The target is bacterial large ribosomal subunit protein uL22: METVSKAIIKYVRISPRKARLVADMVRGMEVFTAVQILRNTNKKGARIVEKAILSAAANARNKESNLDVDNLIISKIFVDVGPTKVWKRFRAGTMGRVFRFRRHHAHLSVFLSKT

The starting antibody Fv, numbered sequentially along each chain, is: VH: QVQLVQSGAEVKKPGSSVKVSCKASGGSINLFGISWVRQAPGQGLEWMGWILPILDLENYAQKFQGRVIITADESSNTAYMELNSLKSEDTAVYYCAKMGPVVKFSDDDDDNDALDIWGQGTMVTVSS VL: DIVLTQTPLSLPVSLGDQASISCRSSQSVLDSDGDNSLHWYLQKPGQSPKLLIYKASNRYSGVPDRFSGSGSGTDFTLKISRVEAEDLGVYFCSQFDDDDEYTFGAGTKLELK

Computed backbone of the complex, before any changes:
């Protein structure tokens, strides 16, 4: 399959497990079908995945204005952890390190391909 | 190129509210975030909060928690900052500024949180 | 809560001088990718701030090469190799922390002697 476009959404604040469940629902589907399924899925992750797919589709249309983006295939979809600023602190009595509690950001990546 | 155009200057009485608009052009506000930063006369820059419209996500500086509401309207491509219970020390120029991309289309894009495009500023004067 | 301390607060110069402005962070701004989330802005009189340098050392588009940034972790420097009239104004450093909040330094006013 030939990759046409991708989109990466930063700062996603849902658990990677929950996000991956939604991503798994639509992997390998056509854009049109996936968007219809996600619109009828009552989960926060479904809206975010839908928006990622639509962003990648808009990117594909910008590259090829005549392209029928609804028939593109979701060839890759996955969730990664984004970078964080880190110094770690040990408990009292442990030398020389600082641990910090921090928020994790997830990145959601979507790739659209032609058959 | 993205541009941010803000609403005009306002004069307000203590205890009232102000709502400043920030209209984006040259790009969708769903692709990036909008921060609000104020500057009292002769003073430095003070961050108030931001909104990431694609995620329906807001963050506020602790100083402004409970007084500031930041919203966005995707259909008009406009962000808003509303500051309630105004005091004379709220007299300032209020800026909106574009955050780096929330949506990336290439792995070559740097993760970048700098405020790269700023609106022209909105003077808000709070006086009796 | 990160504090950014800029020095000096006022920097009198003659046109053509080199100028050096310091920003010190109370905590490291180095992230897990090795990037420093520290940025420099110039606010000319009567204007909005404009981005000059992002991630400590990267010049923003359209910024002349007489501007350079350096440093890592907690200590950062902005240098101007030959000051021009359009460089006068207030310089701010900023950072974006792990709570997704911006902090600004107090500013350094670059002004003619």
């Amino acid at each position: 399959m030939e990759t046409v476009s991708k989109a990466i959404i930063k700062y996603v604040r849902i658990s990677p497990r929950k996000a991956r469940l939604v991503a798994d629902m639509v992997r390998g589907m056509e854009v049109f079908t996936a968007v219809q399924i996600l619109r009828n899925t009552n989960k926060k992750g479904a809206r975010i995945v839908e928006k990622a797919i639509l962003s990648a589709a808009a990117n594909a249309r910008n590259k090829e204005s005549n392209l029928d983006v609804d028939n593109l295939i979701i060839s890759k979809i996955f969730v990664d952890v984004g970078p964080t600023k880190v110094w770690k602190r040990f408990r009292a009595g442990t030398m020389g390190r600082v641990f910090r509690f921090r928020r994790h950001h997830a990145h959601l990546s979507v790739f659209l391909s032609k058959t | 190129q993205v541009q941010l155009v803000q609403s005009g200057a306002e004069v307000k009485k203590p205890g009232s509210s102000v709502k400043v608009s920030c209209k984006a052009s040259g790009g969708s506000i769903n692709l990036f975030g909008i921060s609000w930063v104020r500057q009292a006369p002769g003073q430095g820059l003070e961050w108030m909060g931001w909104i990431l419209p694609i995620l329906d996500l807001e963050n506020y500086a602790q100083k402004f928690q409970g007084r500031v509401i930041i919203t966005a309207d995707e259909s008009s491509n406009t962000a808003y900052m509303e500051l309630n219970s105004l005091k004379s020390e709220d007299t300032a120029v209020y800026y909106c500024a574009k955050m780096g991309p929330v949506v990336k289309f290439s792995d070559d894009d740097d993760d970048n949180d700098a405020l790269d495009i700023w609106g022209q500023g909105t003077m808000v004067t709070v006086s009796s | 809560d990160i504090v950014l301390t800029q020095t000096p607060l006022s920097l009198p110069v003659s046109l053509g001088d080199q100028a050096s402005i310091s920003c010190r962070s109370s905590q490291s701004v180095l992230d897990s990718d090795g990037d420093n989330s520290l940025h420099w802005y110039l606010q000319k009189p009567g204007q909005s701030p404009k981005l000059l340098i992002y991630k400590a050392s990267n010049r923003y588009s359209g910024v002349p090469d007489r501007f350079s940034g350096s440093g890592s972790g907690t200590d950062f420097t902005l240098k101007i190799s030959r000051v021009e009239a359009e460089d006068l104004g207030v310089y701010f450093c900023s950072q974006f922390d792990d709570d997704d909040e911006y902090t600004f330094g107090a500013g350094t006013k670059l002004e003619l002697k």

All structures and mutation effects here are computed predictions, not measurements.

## Mutant 1

VH Val102 contacts target Lys10 and Tyr11, VH Val103 grazes target Ile9, VH Asp111 pairs with target Lys10, and VL Asp33 meets target Pro83. Does mutating VH valine 102 to phenylalanine, valine 103 to alanine and aspartate 111 to proline, plus VL aspartate 33 to glycine, damage the interface?

Yes, predicted binding suffers greatly. No reliable pose emerges, though proline cannot keep the salt bridge and may distort the loop.

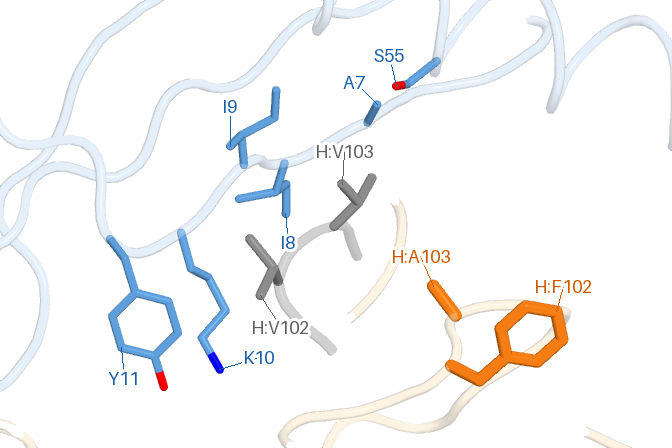
VH valine 102 to phenylalanine and valine 103 to alanine, overlaid on the parent's pose, with old side chains gray, new ones orange, and target residues including Tyr11 blue. These views use one predicted model apiece and draw its polar contacts as dashes; the text follows the consensus of the predictions, so the two can differ.

## Mutant 2

VH Leu52 rests against target Tyr11, and VH Asp56 brushes target Arg47 and Lys51. With leucine 52 to phenylalanine and aspartate 56 to threonine, is binding tightened or loosened?

Greatly loosened, the prediction suggests, and the binder's placement becomes uncertain. The ring may crowd the tyrosine, or the basic patch may miss the negative charge.

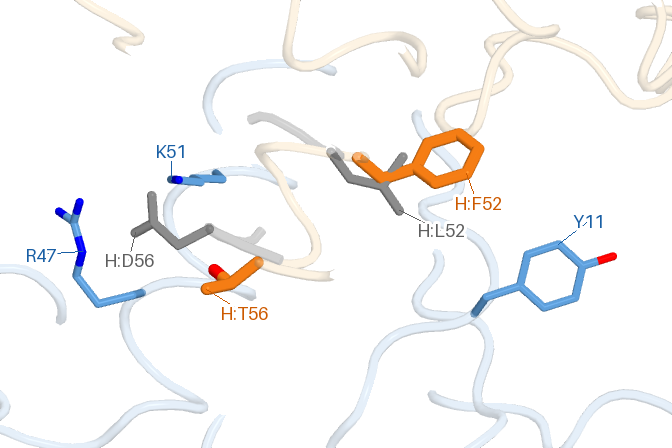
VH leucine 52 to phenylalanine and aspartate 56 to threonine, near target Tyr11, Arg47 and Lys51.

## Mutant 3

VH Ile54 contacts target Lys51, and VH Leu55 covers target Ile9, Tyr11 and Ile48. VH Asp111 and VL Asp100 pair with target Lys10 and Arg13, respectively. What word describes the effect of VH isoleucine 54 to leucine, leucine 55 to isoleucine and aspartate 111 to glutamate, plus VL aspartate 100 to glutamate?

Decline, predicted to be steep. Both salt bridges survive, but VH Ile55 only skims the target. Branching nearer the backbone may suit this hydrophobic patch poorly.

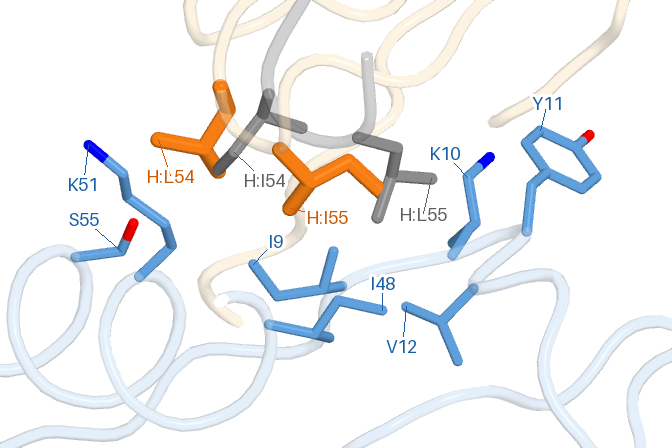
VH isoleucine 54 to leucine and leucine 55 to isoleucine, near target Ile9, Ile48 and Lys51.

## Mutant 4

VH Ser28 and Leu31 lack stable contacts, VL Asp33 meets target Pro83, and VL Phe96 engages target Tyr11 and Lys85. What do VH serine 28 to asparagine and leucine 31 to asparagine, plus VL aspartate 33 to asparagine and phenylalanine 96 to tyrosine, do to the interaction?

They are predicted to loosen it sharply. Both VL positions keep only faint contacts, perhaps because the added hydroxyl fits badly beside target Tyr11.

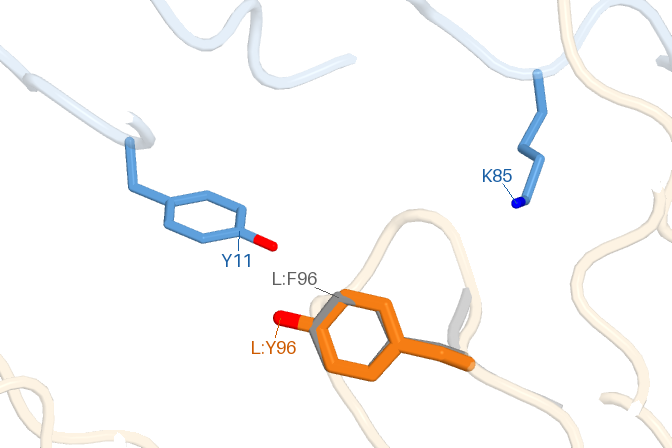
VL phenylalanine 96 to tyrosine, near target Tyr11 and Lys85.

## Mutant 5

VH Val103 grazes target Ile8, Ile9 and Ser55, while VL Asp100 bonds to target Arg13 and His105. Do valine 103 to phenylalanine and aspartate 100 to histidine harm the interface?

Yes, binding is expected to suffer badly. No dependable pose results, but losing the acid facing the arginine is a plausible cause.

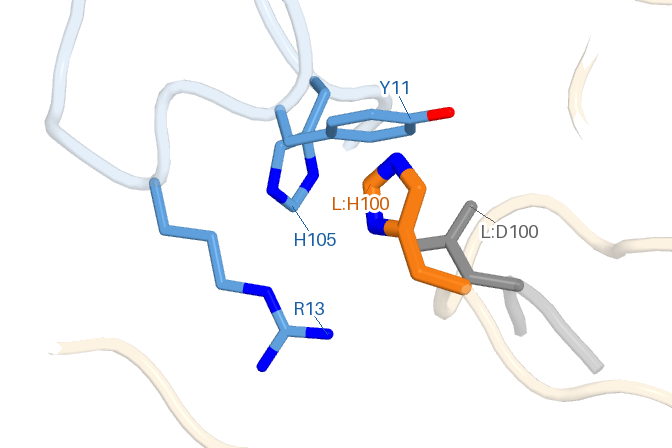
VL aspartate 100 to histidine, near target Arg13 and His105.

## Mutant 6

VH Phe105 lies against target Ala7, Ser55 and Asn59, and VL Asp97 brushes target Lys85. Do phenylalanine 105 to methionine and aspartate 97 to glutamine tighten or loosen binding?

They loosen it considerably, as modelled. VH Met105 loses target Ala7, suggesting that a ring fills this site better. VL Gln97 settles against target Lys85, but VL Asp98 loses its hold there.

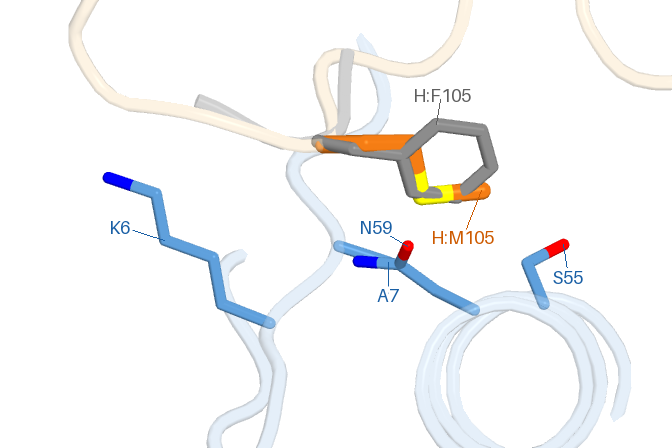
VH phenylalanine 105 to methionine, near target Ala7, Ser55 and Asn59.

## Mutant 7

VL Asp33 meets target Pro83, and VL Asp100 bonds to target Arg13 and His105. What follows from aspartate 33 to asparagine with aspartate 100 to glutamate?

Improvement, by prediction, and this mutant becomes the parent. The proline contact and arginine salt bridge persist while the histidine bond drops out, so contacts do not explain the gain. Both mutations appeared in earlier losing mutants, whose other changes probably caused those losses.

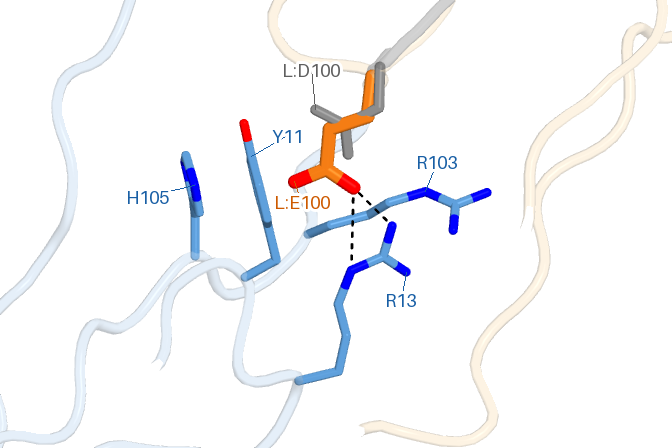
VL aspartate 100 to glutamate, near target Arg13 and His105.

## Mutant 8

VH Asp113 just reaches target Tyr11. What does aspartate 113 to glutamate do to the interaction?

Nothing notable: predicted binding holds, and the parent stays. The longer side chain hydrogen-bonds to the tyrosine, but immobilizing it may cancel the benefit.

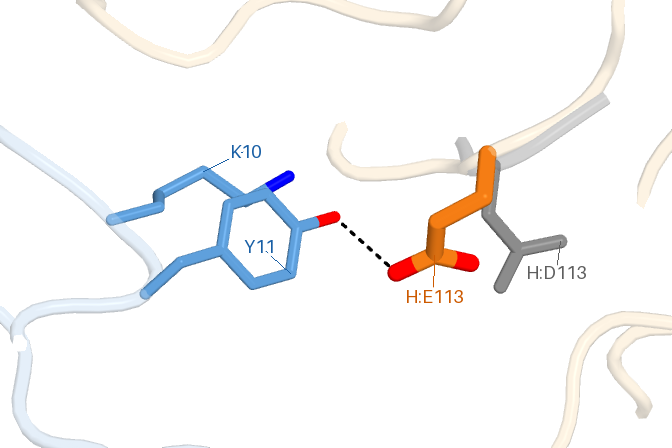
VH aspartate 113 to glutamate, near target Lys10 and Tyr11.

## Mutant 9

VH Asn59 grazes target Arg103, and VL Asp99 skims target Lys88 and Arg103. Do asparagine 59 to serine and aspartate 99 to tyrosine damage the interface?

Yes, computed binding falls steeply. VL Tyr99 engages target Tyr11, Arg13 and His105, but the binder shifts and loses contacts at target Ile8 and Val86. Accommodating the ring may cost more than it gains.

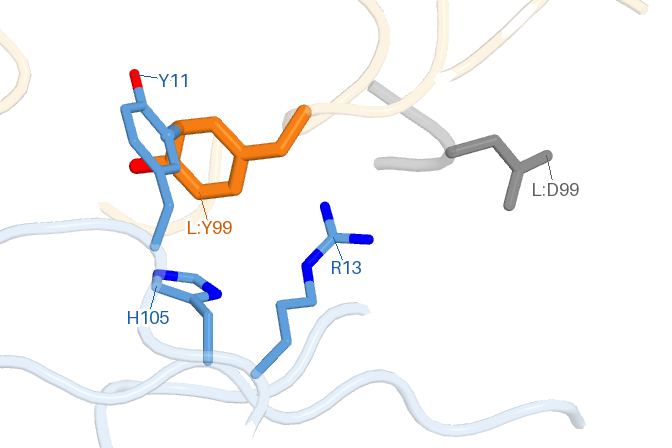
VL aspartate 99 to tyrosine, near target Tyr11, Arg13 and His105, with the parent overlaid on the mutant's pose.

## Mutant 10

VH Ser106 and Asp113 lightly touch target Lys6 and Tyr11, respectively. With serine 106 to glycine and aspartate 113 to serine, is binding tighter or looser?

Looser, according to the prediction. VH Ser113 has no lasting contact, and VH Lys104 stops resting against target Ile8. Glycine may make the loop too flexible.

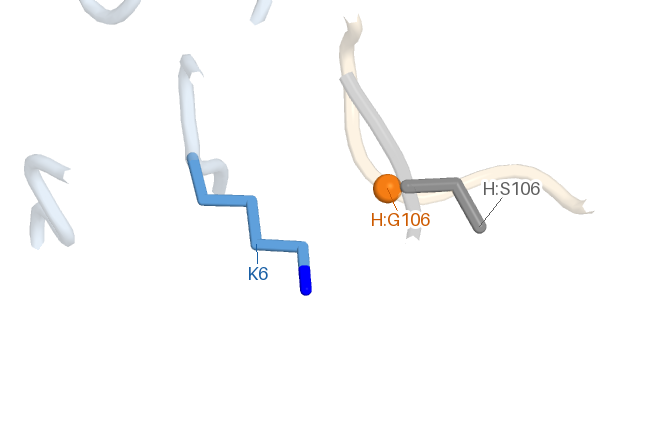
VH serine 106 to glycine, near target Lys6.

## Mutant 11

VH Asn112 brushes target Lys10. Which word sums up asparagine 112 to histidine?

Improvement is the prediction, and the mutation carries forward. Histidine touches the lysine just as lightly, leaving the gain unexplained by contacts.

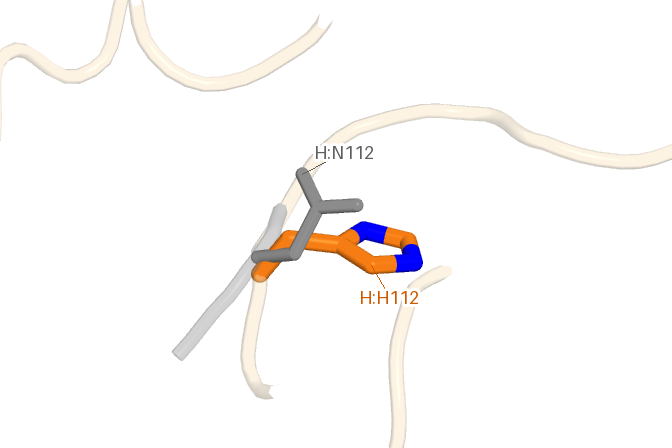
VH asparagine 112 to histidine, with no target residue close enough to draw.

## Mutant 12

VH Leu52 and VL Phe96 press against target Tyr11, VH Ser106 grazes target Lys6, and VL Asn33 meets target Pro83. What happens with VH leucine 52 to valine and serine 106 to glutamate, plus VL asparagine 33 to aspartate and phenylalanine 96 to lysine?

The modelled interaction loosens greatly. The pose moves, and although VH Glu106 pairs with target Lys63, VH Val52 and VL Lys96 disengage. Stripping the tyrosine's hydrophobic cover probably outweighs the new salt bridge.

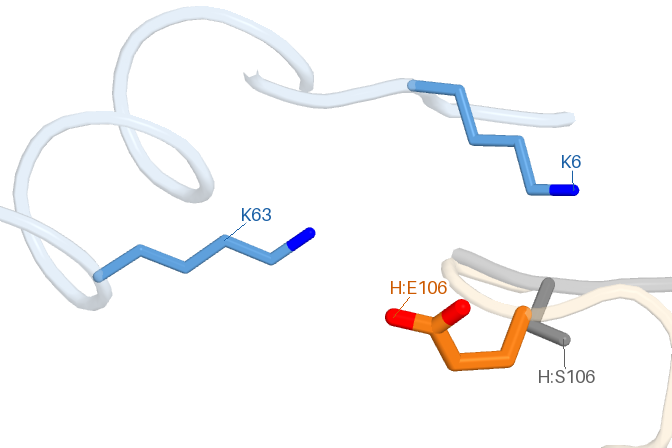
VH serine 106 to glutamate, near target Lys6 and Lys63.

## Mutant 13

VH Leu57 leans on target Arg13, VH Lys104 on target Ile8 and Lys10, and VH Phe105 on target Ala7, Ser55 and Asn59. VL Leu30 grazes target Lys85. Do VH leucine 57 to glutamine, lysine 104 to leucine and phenylalanine 105 to tryptophan, plus VL leucine 30 to valine, hurt the interface?

No, predicted binding benefits, and this becomes the parent. VH Gln57 hydrogen-bonds to the target backbone at Tyr11 and Arg13, while VH Leu104 keeps the backbone bond to target Ile8. VH Trp105 extends to target Ala58 and Asn62 and hydrogen-bonds to target Ser55, and VL Val30 pairs backbones with target Val86. The broader ring and added hydrogen-bond donors plausibly help, though no mutation is tested alone.

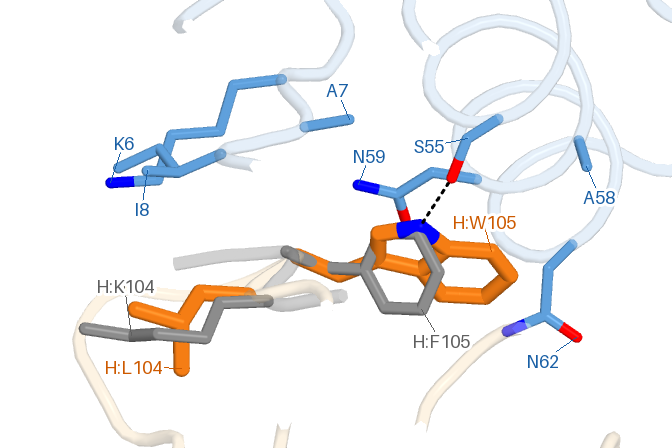
VH phenylalanine 105 to tryptophan and lysine 104 to leucine, near target Ile8, Ser55, Ala58 and Asn62.

## Mutant 14

VH Leu55 covers target Ile9, Val12 and Ile48, and VH Val102 contacts target Lys10 and Tyr11. VL Ser28 meets target Trp87, and VL Ser32 bonds to target Thr84. Does binding tighten or loosen with VH leucine 55 to phenylalanine and valine 102 to phenylalanine, plus VL serine 28 to glutamate and serine 32 to aspartate?

It is expected to loosen markedly. Both serines' contacts disappear, though VL Asp32 finds target Pro83 and His107. The rings engage the target but may displace neighbors, since VH Leu52 loses target Tyr11 and VH Ile54 loses target Ile9.

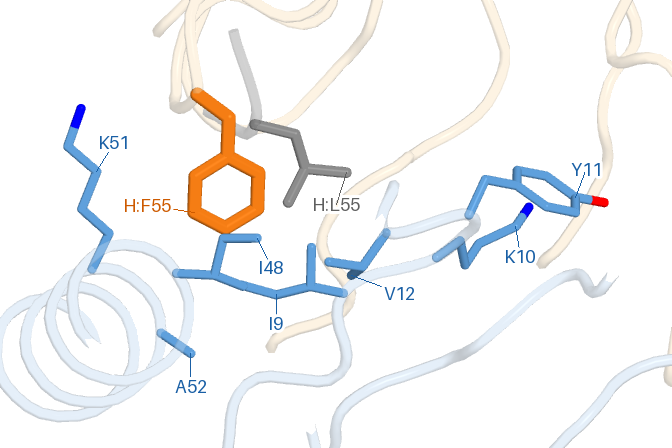
VH leucine 55 to phenylalanine, near target Ile9, Ile48 and Lys51.

## Mutant 15

VH Leu52 and Val102 touch target Tyr11, VL Ser32 bonds to target Thr84, and VL Glu100 to target Arg13 and His105. What word captures VH leucine 52 to methionine and valine 102 to serine, plus VL serine 32 to isoleucine and glutamate 100 to aspartate?

Decline, computed to be large. With no trustworthy pose, poorer packing around the tyrosine and the lost VL Ser32 hydroxyl remain only possible causes.

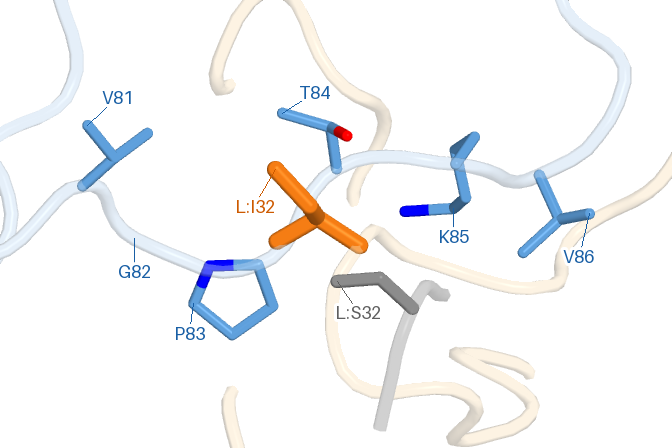
VL serine 32 to isoleucine, overlaid on the parent's pose near target Pro83 and Thr84.

## What the target wants

Mutant 13 is the best design, predicted to bind far better than the start: VH: QVQLVQSGAEVKKPGSSVKVSCKASGGSINLFGISWVRQAPGQGLEWMGWILPILDQENYAQKFQGRVIITADESSNTAYMELNSLKSEDTAVYYCAKMGPVVLWSDDDDDHDALDIWGQGTMVTVSS VL: DIVLTQTPLSLPVSLGDQASISCRSSQSVVDSNGDNSLHWYLQKPGQSPKLLIYKASNRYSGVPDRFSGSGSGTDFTLKISRVEAEDLGVYFCSQFDDDEEYTFGAGTKLELK

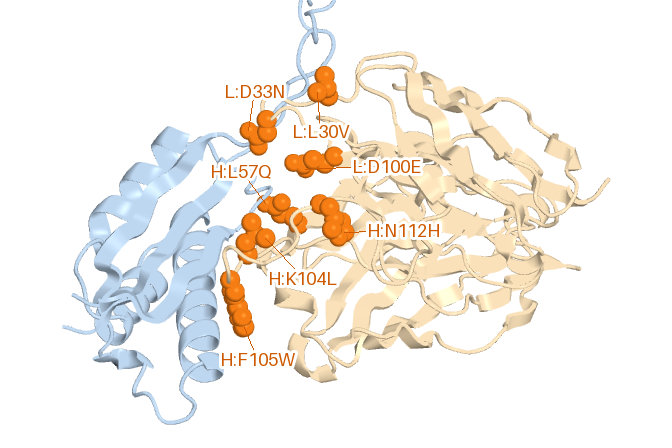
The final complex, with the target pale blue, the binder pale orange and mutated side chains as orange spheres.

The predictions favor hydrophobic cover for target Tyr11 from VH Leu52, VH Val102 and VL Phe96, and for target Ile9 from VH Ile54 and Leu55. They favor a large aromatic at VH 105 against the target's helix, and acids at VH 107, VH 111, VL 98 and VL 100 facing target Lys6, Lys10, Arg102 and Arg13, respectively. Hydrogen bonds to the target backbone come from VH Gln57, Val102 and Leu104 and VL Val30 and Ser32. VH His112 helps for unclear reasons.

Although mostly tested in combinations, the changes to avoid appear to be new rings at VH 52, 55, 102 or 103 or VL 99, loss of the paired acids, and polar replacements for the hydrophobic residues around target Tyr11.